# Tracing sequence changes in a nanobody against an EthD family reductase

The target is an EthD family reductase from Actinomycetes: MIKVVAVIRRKPGLSREEFLRFWQEEHPALVLALPGLRGYRQNPAVEHRKQWPWDGSAELWFDDVRAVKAAFDSPEAGPLRAHEEHFIEALEWFLASETELLPPTPTA

The starting nanobody, numbered sequentially rather than by an antibody scheme: QVQLVESGGGLVRTGGSLRLSCAASGSSDSILLTKWYRQAPGLQREWIATITNTGLAVYASSVEGRFTGSRENEETVYLYLNNLEPEDTAVYYCEVLYYRTRRSYWGQGTQVTVSS

This is the structural model for those sequences.
């Protein structure tokens, strides 16, 4: 499996609450429509006195690099990118392979 | 089995309006989003709008400002076609994508004809 790792910064003038409404409430349906998507996580930066360089990250799993290209070249990517223009100022991404060394332990 | 019914097409004059509907039933799965497409004679099918399960609507630039999509309920969406032009003449299709199965289904289409 290949993972798309993306970090995002919200547009100036958006509160954290407004940003999370766009990203966590409205955006997921558009991402979930991408062909070949095997997993999806959003990681909003927690509120903290330290100023974080990004407002959050997203992780998207696909079978391979070819599947990533097919997804983001698909018609479904159009509405997804159009929606991002409403709330994202900057997005950086890379493709990663994952090695799980210690699985996260669920909290009871 | 999933049944998907499109309706509301017809003949209108330039500048006129229509309301299309897309109703899906027969699945225990939840709808993730509904997409609208159109196909004019001799052309490829064109995506024109997507309405998500939360009611977010996204449009192709060719129809933005004239067409409005809305979700009535979990099964039914509308597409309001305003200020219609002869170039909008096409068969209009909806496609419904289900959330858990990630399967999609298409309707048979509804004809929109815009006369001068």
């Amino acid at each position: 499996m290949i993972k798309v790792v993306a970090v995002i910064r919200r547009k100036p003038g958006l509160s954290r609450e407004e940003f999370l409404r766009f990203w966590q409430e409205e955006h997921p349906a558009l991402v979930l429509a991408l062909p070949g998507l095997r997993g999806y996580r959003q990681n909003p930066a927690v509120e903290h006195r330290k100023q974080w360089p990004w407002d959050g990250s997203a992780e998207l799993w696909f079978d391979d690099v070819r599947a990533v290209k097919a997804a983001f070249d698909s018609p479904e990517a159009g509405p997804l990118r159009a929606h991002e223009e409403h709330f994202i100022e900057a997005l950086e991404w890379f493709l990663a392979s994952e090695t799980e060394l210690l699985p996260p332990t669920p909290t009871a | 089995q999933v049944q998907l019914v499109e309706s509301g097409g017809g003949l209108v004059r330039t500048g006129g309006s229509l309301r299309l509907s897309c109703a899906a039933s027969g699945s225990s799965d939840s709808i993730l989003l509904t997409k609208w497409y159109r196909q004019a004679p001799g052309l490829q099918r064109e995506w024109i709008a997507t309405i998500t399960n939360t009611g977010l609507a996204v449009y192709a630039s060719s129809v933005e400002g004239r067409f409005t999509g809305s979700r009535e309920n979990e099964e039914t969406v509308y597409l309001y076609l305003n200020n219609l032009e002869p170039e909008d003449t096409a068969v209009y299709y909806c496609e419904v994508l289900y959330y858990r199965t990630r399967r999609s289904y298409w309707g048979q289409g509804t004809q929109v004809t815009v006369s001068s």

All structures and binding outcomes described here are computed predictions, not measurements.

## L32F

L32F gives a far worse predicted binder. Both chains have a leucine at position 32: the binder's, in CDR1, rests against A29 and L32 on a target helix. With phenylalanine there, the nanobody has no reliable placement, perhaps because the rigid ring is too bulky for this spot. The starting design remains the parent sequence, the best so far and the basis for each comparison.

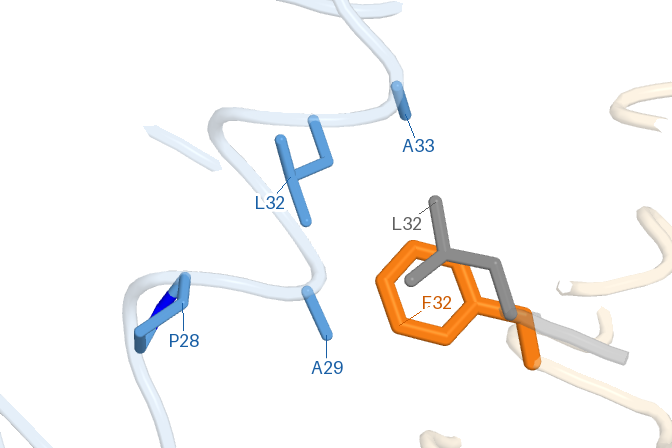
Binder change L32F beside target P28, A29, L32 and A33, with the old side chain gray, the new one orange and target residues blue. In every panel, a dashed line is a polar contact in that particular model; a bond that most other predictions lack is treated as absent in the text.

## L33G/L56I

The L33G/L56I variant is dropped, as it is predicted to bind far worse. In the parent sequence, binder L33 in CDR1 grazes target A29, L30 and A33, while L56 in CDR2 lies against target E26, L30 and H83. The mutant cannot be placed with confidence. Glycine may loosen CDR1, or isoleucine's branch near the backbone may fit poorly.

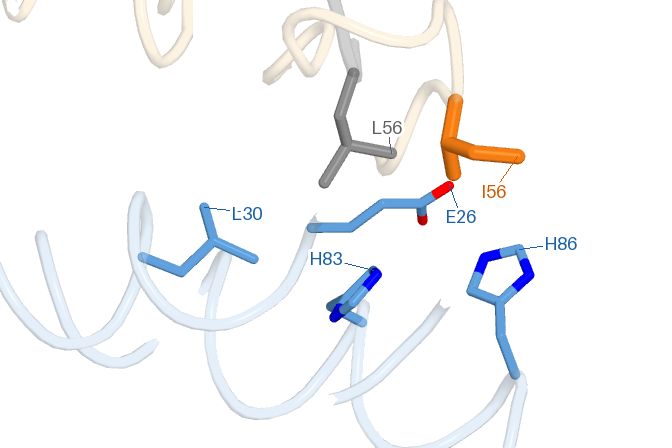
Binder change L56I with target E26, L30, H83 and H86.

## L32N/T50S

In mutant L32N/T50S, predicted binding is greatly diminished. Asparagine puts a polar amide where the binder's leucine meets nonpolar target A29 and L32. Serine removes a methyl group from CDR2's T50, which only brushes target L30 and P79. No dependable complex emerges. Lost hydrophobic contact is a plausible cause, though neither change is tested alone.

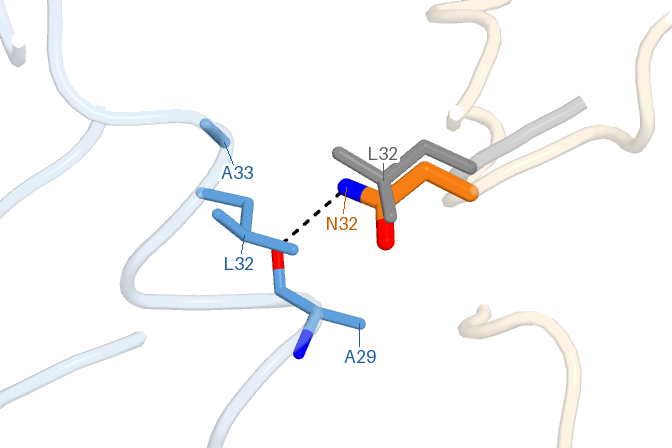
Binder change L32N with target A29, L32 and A33.

## Y99K

For this binder, Y99K severely hinders predicted binding. The tyrosine in CDR3 leans on target L32, and with lysine the binding arrangement becomes uncertain. Even a single change does several things, so either losing the ring or bringing a charge near that leucine could be responsible.

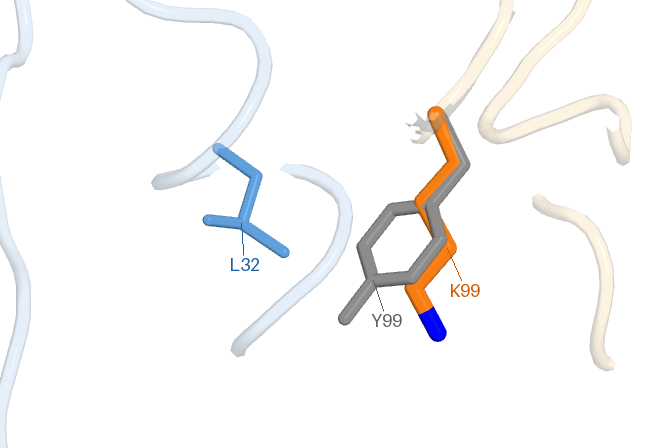
Binder change Y99K, laid onto the parent's pose, beside target L32.

## L32V/R102A

L32V/R102A makes a worse predicted binder. Valine keeps binder position 32 hydrophobic but shortens its reach toward target A29 and L32. Alanine removes the CDR3 arginine that hydrogen-bonds to the backbone of target L32. Either loss could matter, and the modelled complex is too uncertain to tell which.

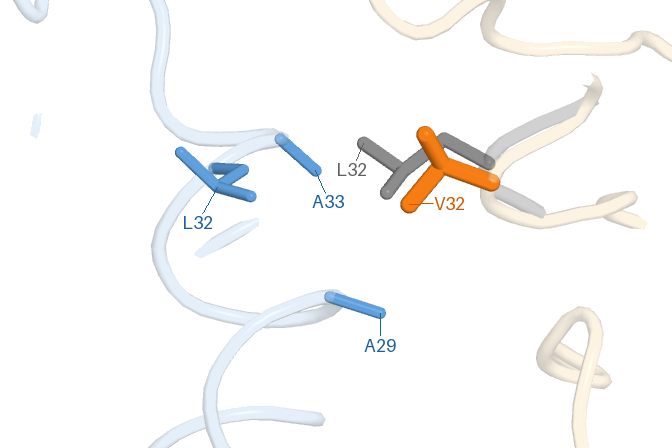
Binder change L32V, laid onto the parent's pose, with target A29, L32 and A33.

## L32D/V58P

The L32D/V58P variant is discarded, with far worse computed binding and no settled position on the target. Aspartate brings a charge to the nonpolar patch at target A29 and L32, where shedding water would probably be costly. Proline replaces the CDR2 valine that touches target P79, and may also distort the binder's backbone.

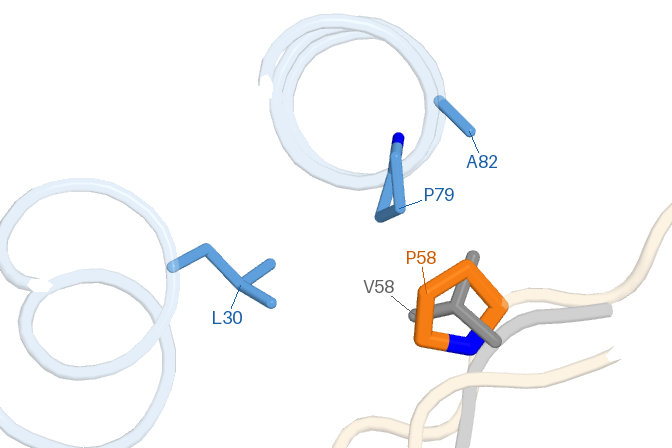
Binder change V58P, laid onto the parent's pose, with target L30, P79 and A82.

## K35L/Y99N

In mutant K35L/Y99N, predicted binding is enhanced. Binder position 35, in CDR1, trades a salt bridge with target E76 for simple packing against it, while N99 has no steady partner. Elsewhere, binder L33 settles against target L30, and framework residues Y37 and W47 gain contact with target P75 and G78, respectively. Binder T52 loses target L30.

The added packing may outweigh the losses, but neither change can be credited alone. The tyrosine is evidently dispensable here, which hints that lysine itself is the trouble in Y99K. This mutant becomes the parent sequence.

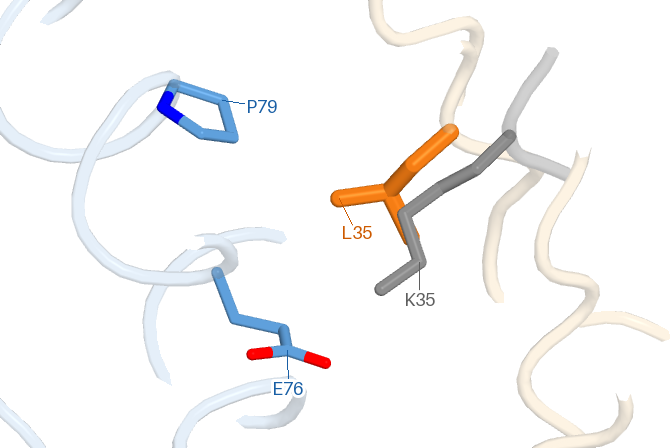
Binder change K35L with target E76 and P79.

## L32F/T52I

L32F/T52I strongly hinders predicted binding. Binder L32 and CDR2's T52 both sit against target A29, with the leucine also meeting target L32. Enlarging both may crowd the helix, and the mutant finds no convincing fit. Since L32F already fares badly alone, this says little about isoleucine at 52.

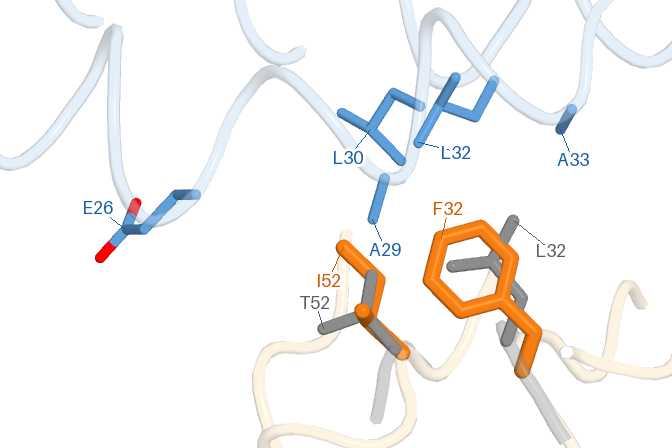
Binder changes L32F/T52I with target E26, A29, L30, L32 and A33.

## L33M/E95K

L33M/E95K yields a far worse predicted binder. Methionine keeps the leucine's contacts with target A29, L30 and A33. In CDR3, lysine turns a like-charge pairing with target E76 into a salt bridge, while binder L35 loses its contact with that glutamate. These contacts do not explain so large a decline, and an attractive new salt bridge is no guarantee of a better design.

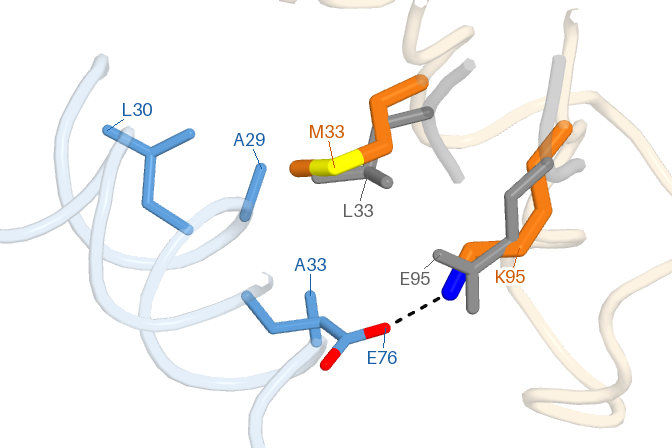
Binder changes L33M/E95K with target A29, L30, A33 and E76.

## L33M/R102L

The L33M/R102L variant is dropped, being expected to bind far worse. In the current parent sequence, binder R102 hydrogen-bonds to the backbone of L37 in a target loop, something a leucine side chain cannot do. The mutant's placement is unreliable. That lost bond may matter, but so may L33M, which again alters the residue facing target A29, L30 and A33.

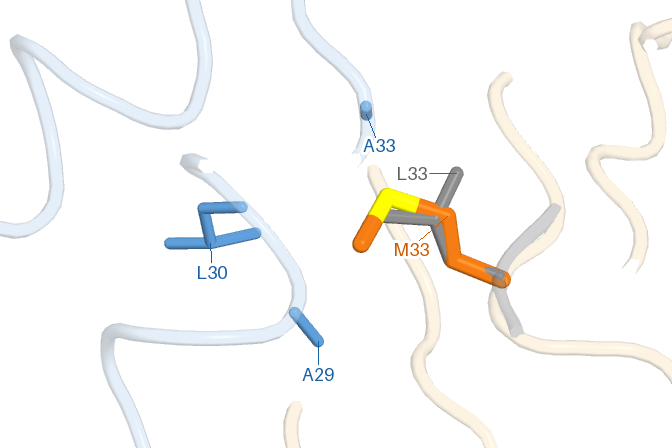
Binder change L33M, laid onto the parent's pose, with target A29, L30 and A33.

## L33F/V58K

In mutant L33F/V58K, modelled binding is sharply diminished. Phenylalanine adds bulk where binder L33 already meets target A29, L30 and A33. Lysine adds charge where binder V58 lies against nonpolar target P79 and A82. Crowding and charge burial are both plausible, but there is no trustworthy complex in which to check them.

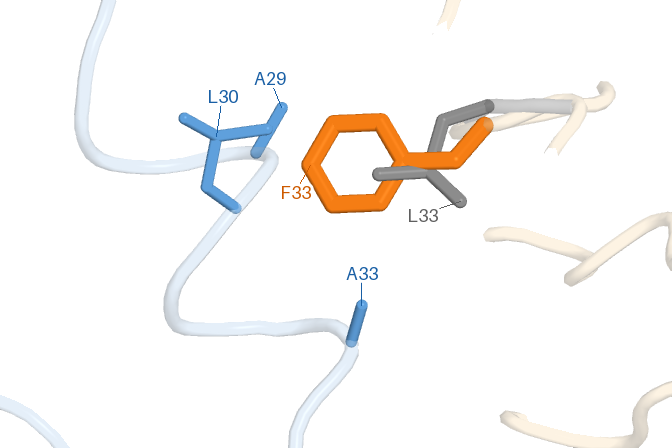
Binder change L33F, laid onto the parent's pose, with target A29, L30 and A33.

## R102K

For this binder, R102K hinders predicted binding. Lysine loses the hydrogen bond to the backbone of target L37 and only skims target L32. Binder L32 gains contact with target A33, while binder L35 loses target E76. Because the positive charge is retained, the likely advantage of arginine is its longer reach and flat, hydrogen-bonding guanidinium group.

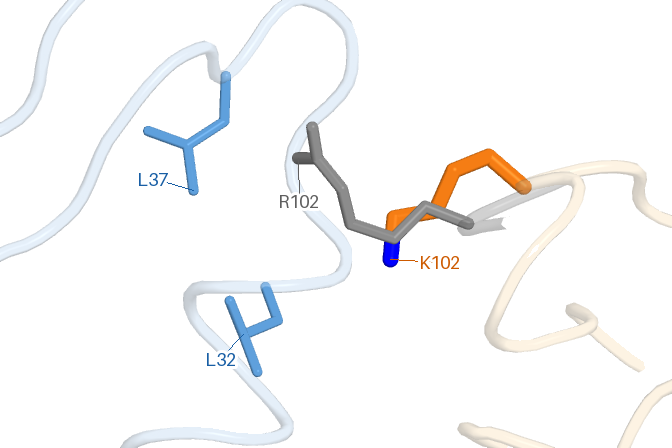
Binder change R102K with target L32 and L37.

## L97M

L97M gives a better predicted binder. This CDR3 position rests against target A33 both before and after, and binder T52 regains its contact with target L30. Flexible, unbranched methionine may let the surfaces settle together more comfortably, although its own contacts reveal no clear reason. The parent sequence now carries K35L/L97M/Y99N.

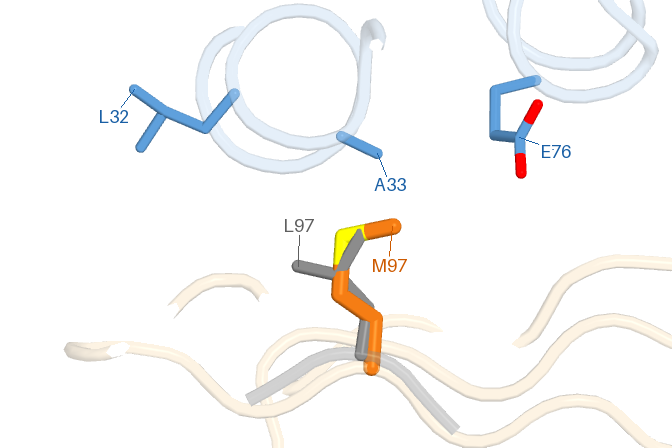
Binder change L97M with target L32, A33 and E76.

## L35K/V58F

The L35K/V58F variant is a keeper, predicted to bind the target better. Restoring binder K35 restores the salt bridge with target E76. Where valine meets target P79 and H83, phenylalanine also reaches L30 and A82, spanning helical stretches that are distant in sequence.

Binder T54 now lies against target E26, and R102 against target L37. The contacts gained earlier by binder L33, Y37 and W47 disappear. Either change could be behind the improvement, and the parent sequence becomes V58F/L97M/Y99N.

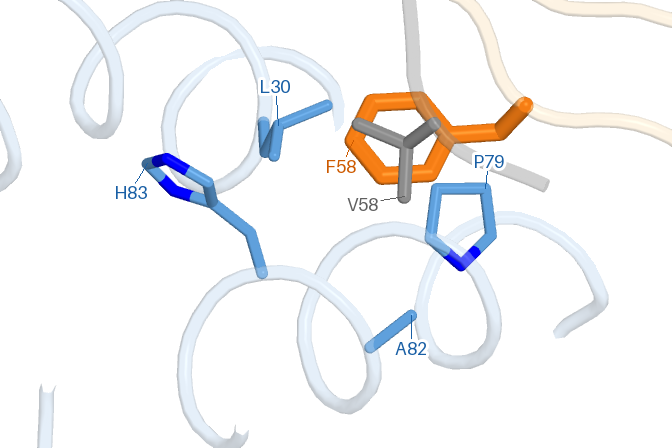
Binder change V58F with target L30, P79, A82 and H83.

## R102W

In mutant R102W, computed binding is greatly diminished. The binder's arginine now both nestles against target L32 and L37 and hydrogen-bonds to their backbones. With tryptophan, no well-defined complex is found. Its stiff ring offers ample surface but probably cannot reproduce that hydrogen-bonding geometry.

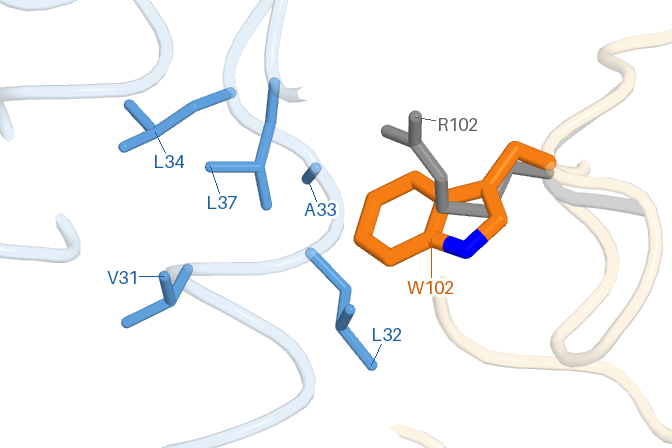
Binder change R102W, laid onto the parent's pose, with target V31, L32, A33, L34 and L37.

## F58V

F58V hinders predicted binding. Valine keeps target P79 but gives up L30, A82 and H83. Binder T54 loses target E26, and binder E95 sits near the like-charged target E76. New contacts from binder L32 to target A33 and binder T50 to target P79 do not compensate. Because K35 stays in place, this reversal isolates the benefit of phenylalanine, which probably comes from its broader coverage.

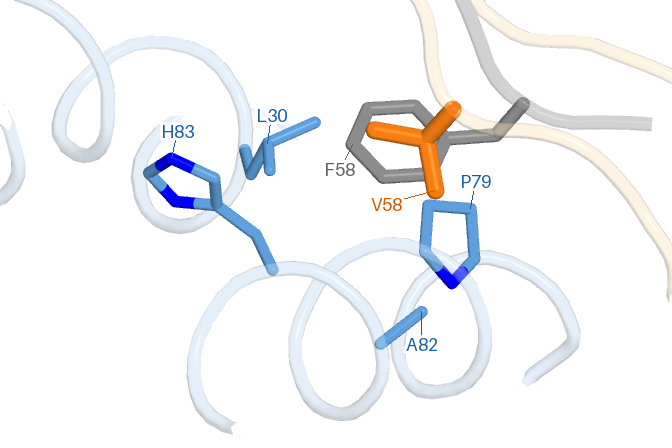
Binder change F58V with target L30, P79, A82 and H83.

## L33K/R102P

L33K/R102P produces a far worse predicted binder, which sits differently on the target. Binder position 33, previously in light contact with target A29 and A33, now hydrogen-bonds to the backbone of target L37. Proline loses the arginine's hold on target L32 and L37 and merely grazes target R38 and D63. The new hydrogen bond belongs to a rearranged interface and apparently cannot replace what is lost.

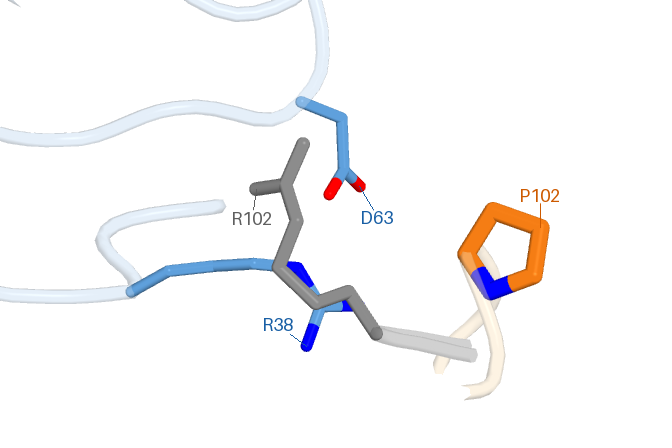
Binder change R102P with target R38 and D63, the old binder laid onto the new pose.

## L56F/F58W

The L56F/F58W variant is set aside, as it is predicted to bind worse. Binder position 56 leaves target E26, keeps H83 and spreads over L30, P79, A82 and H86. Tryptophan at 58 retains only target P79 and A82, and binder R102 loses its packing against target L37. The enlarged side chains seem to compete for a surface that F58 already covers.

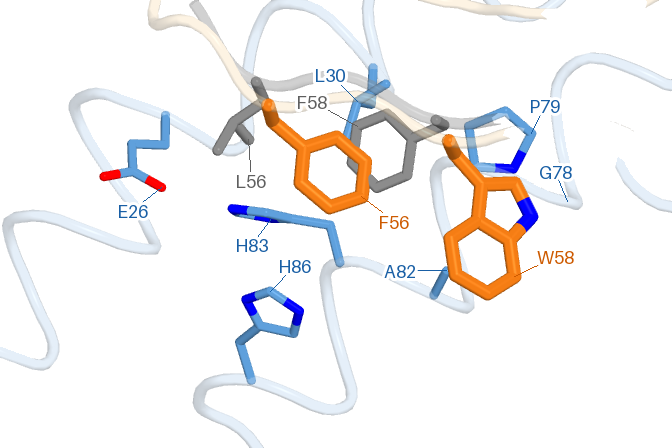
Binder changes L56F/F58W with target E26, L30, G78, P79, A82, H83 and H86.

## The final design and what the target favors

The best design carries V58F/L97M/Y99N. It is predicted to bind far better than the starting nanobody, and its interface is modelled with confidence.

Its sequence is: QVQLVESGGGLVRTGGSLRLSCAASGSSDSILLTKWYRQAPGLQREWIATITNTGLAFYASSVEGRFTGSRENEETVYLYLNNLEPEDTAVYYCEVMYNRTRRSYWGQGTQVTVSS

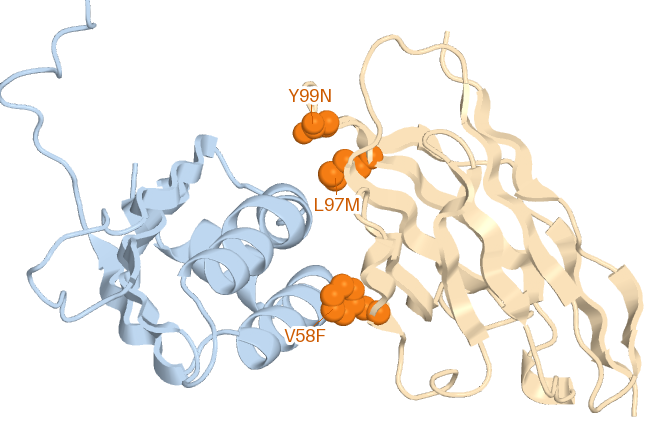
The final complex, with the target pale blue, the binder pale orange and the changed side chains F58, M97 and N99 as orange spheres.

The predictions favor closely sized, mostly hydrophobic side chains over the target's helices. Binder L32, T52 and M97 cover target A29, L30, L32 and A33, with methionine preferred to leucine at 97. Binder T54 and L56 meet target E26, and L56 also touches H83. At 58, phenylalanine is preferred to valine and links target L30 to P79, A82 and H83.

Polar contacts complete the interface. Arginine is favored at binder position 102, where it holds the backbone of target L32 and L37, and even lysine falls short. Binder K35 pairs with target E76, although leucine also appears there in improved designs. N99 is accepted without a steady contact.

The predictions argue against phenylalanine at binder position 32, lysine at 99 and replacing R102. They also disfavor every other mutant altering binder L32 or L33, those placing lysine or proline at 58, and enlarging 56 and 58 together, though these cautions rest on paired changes.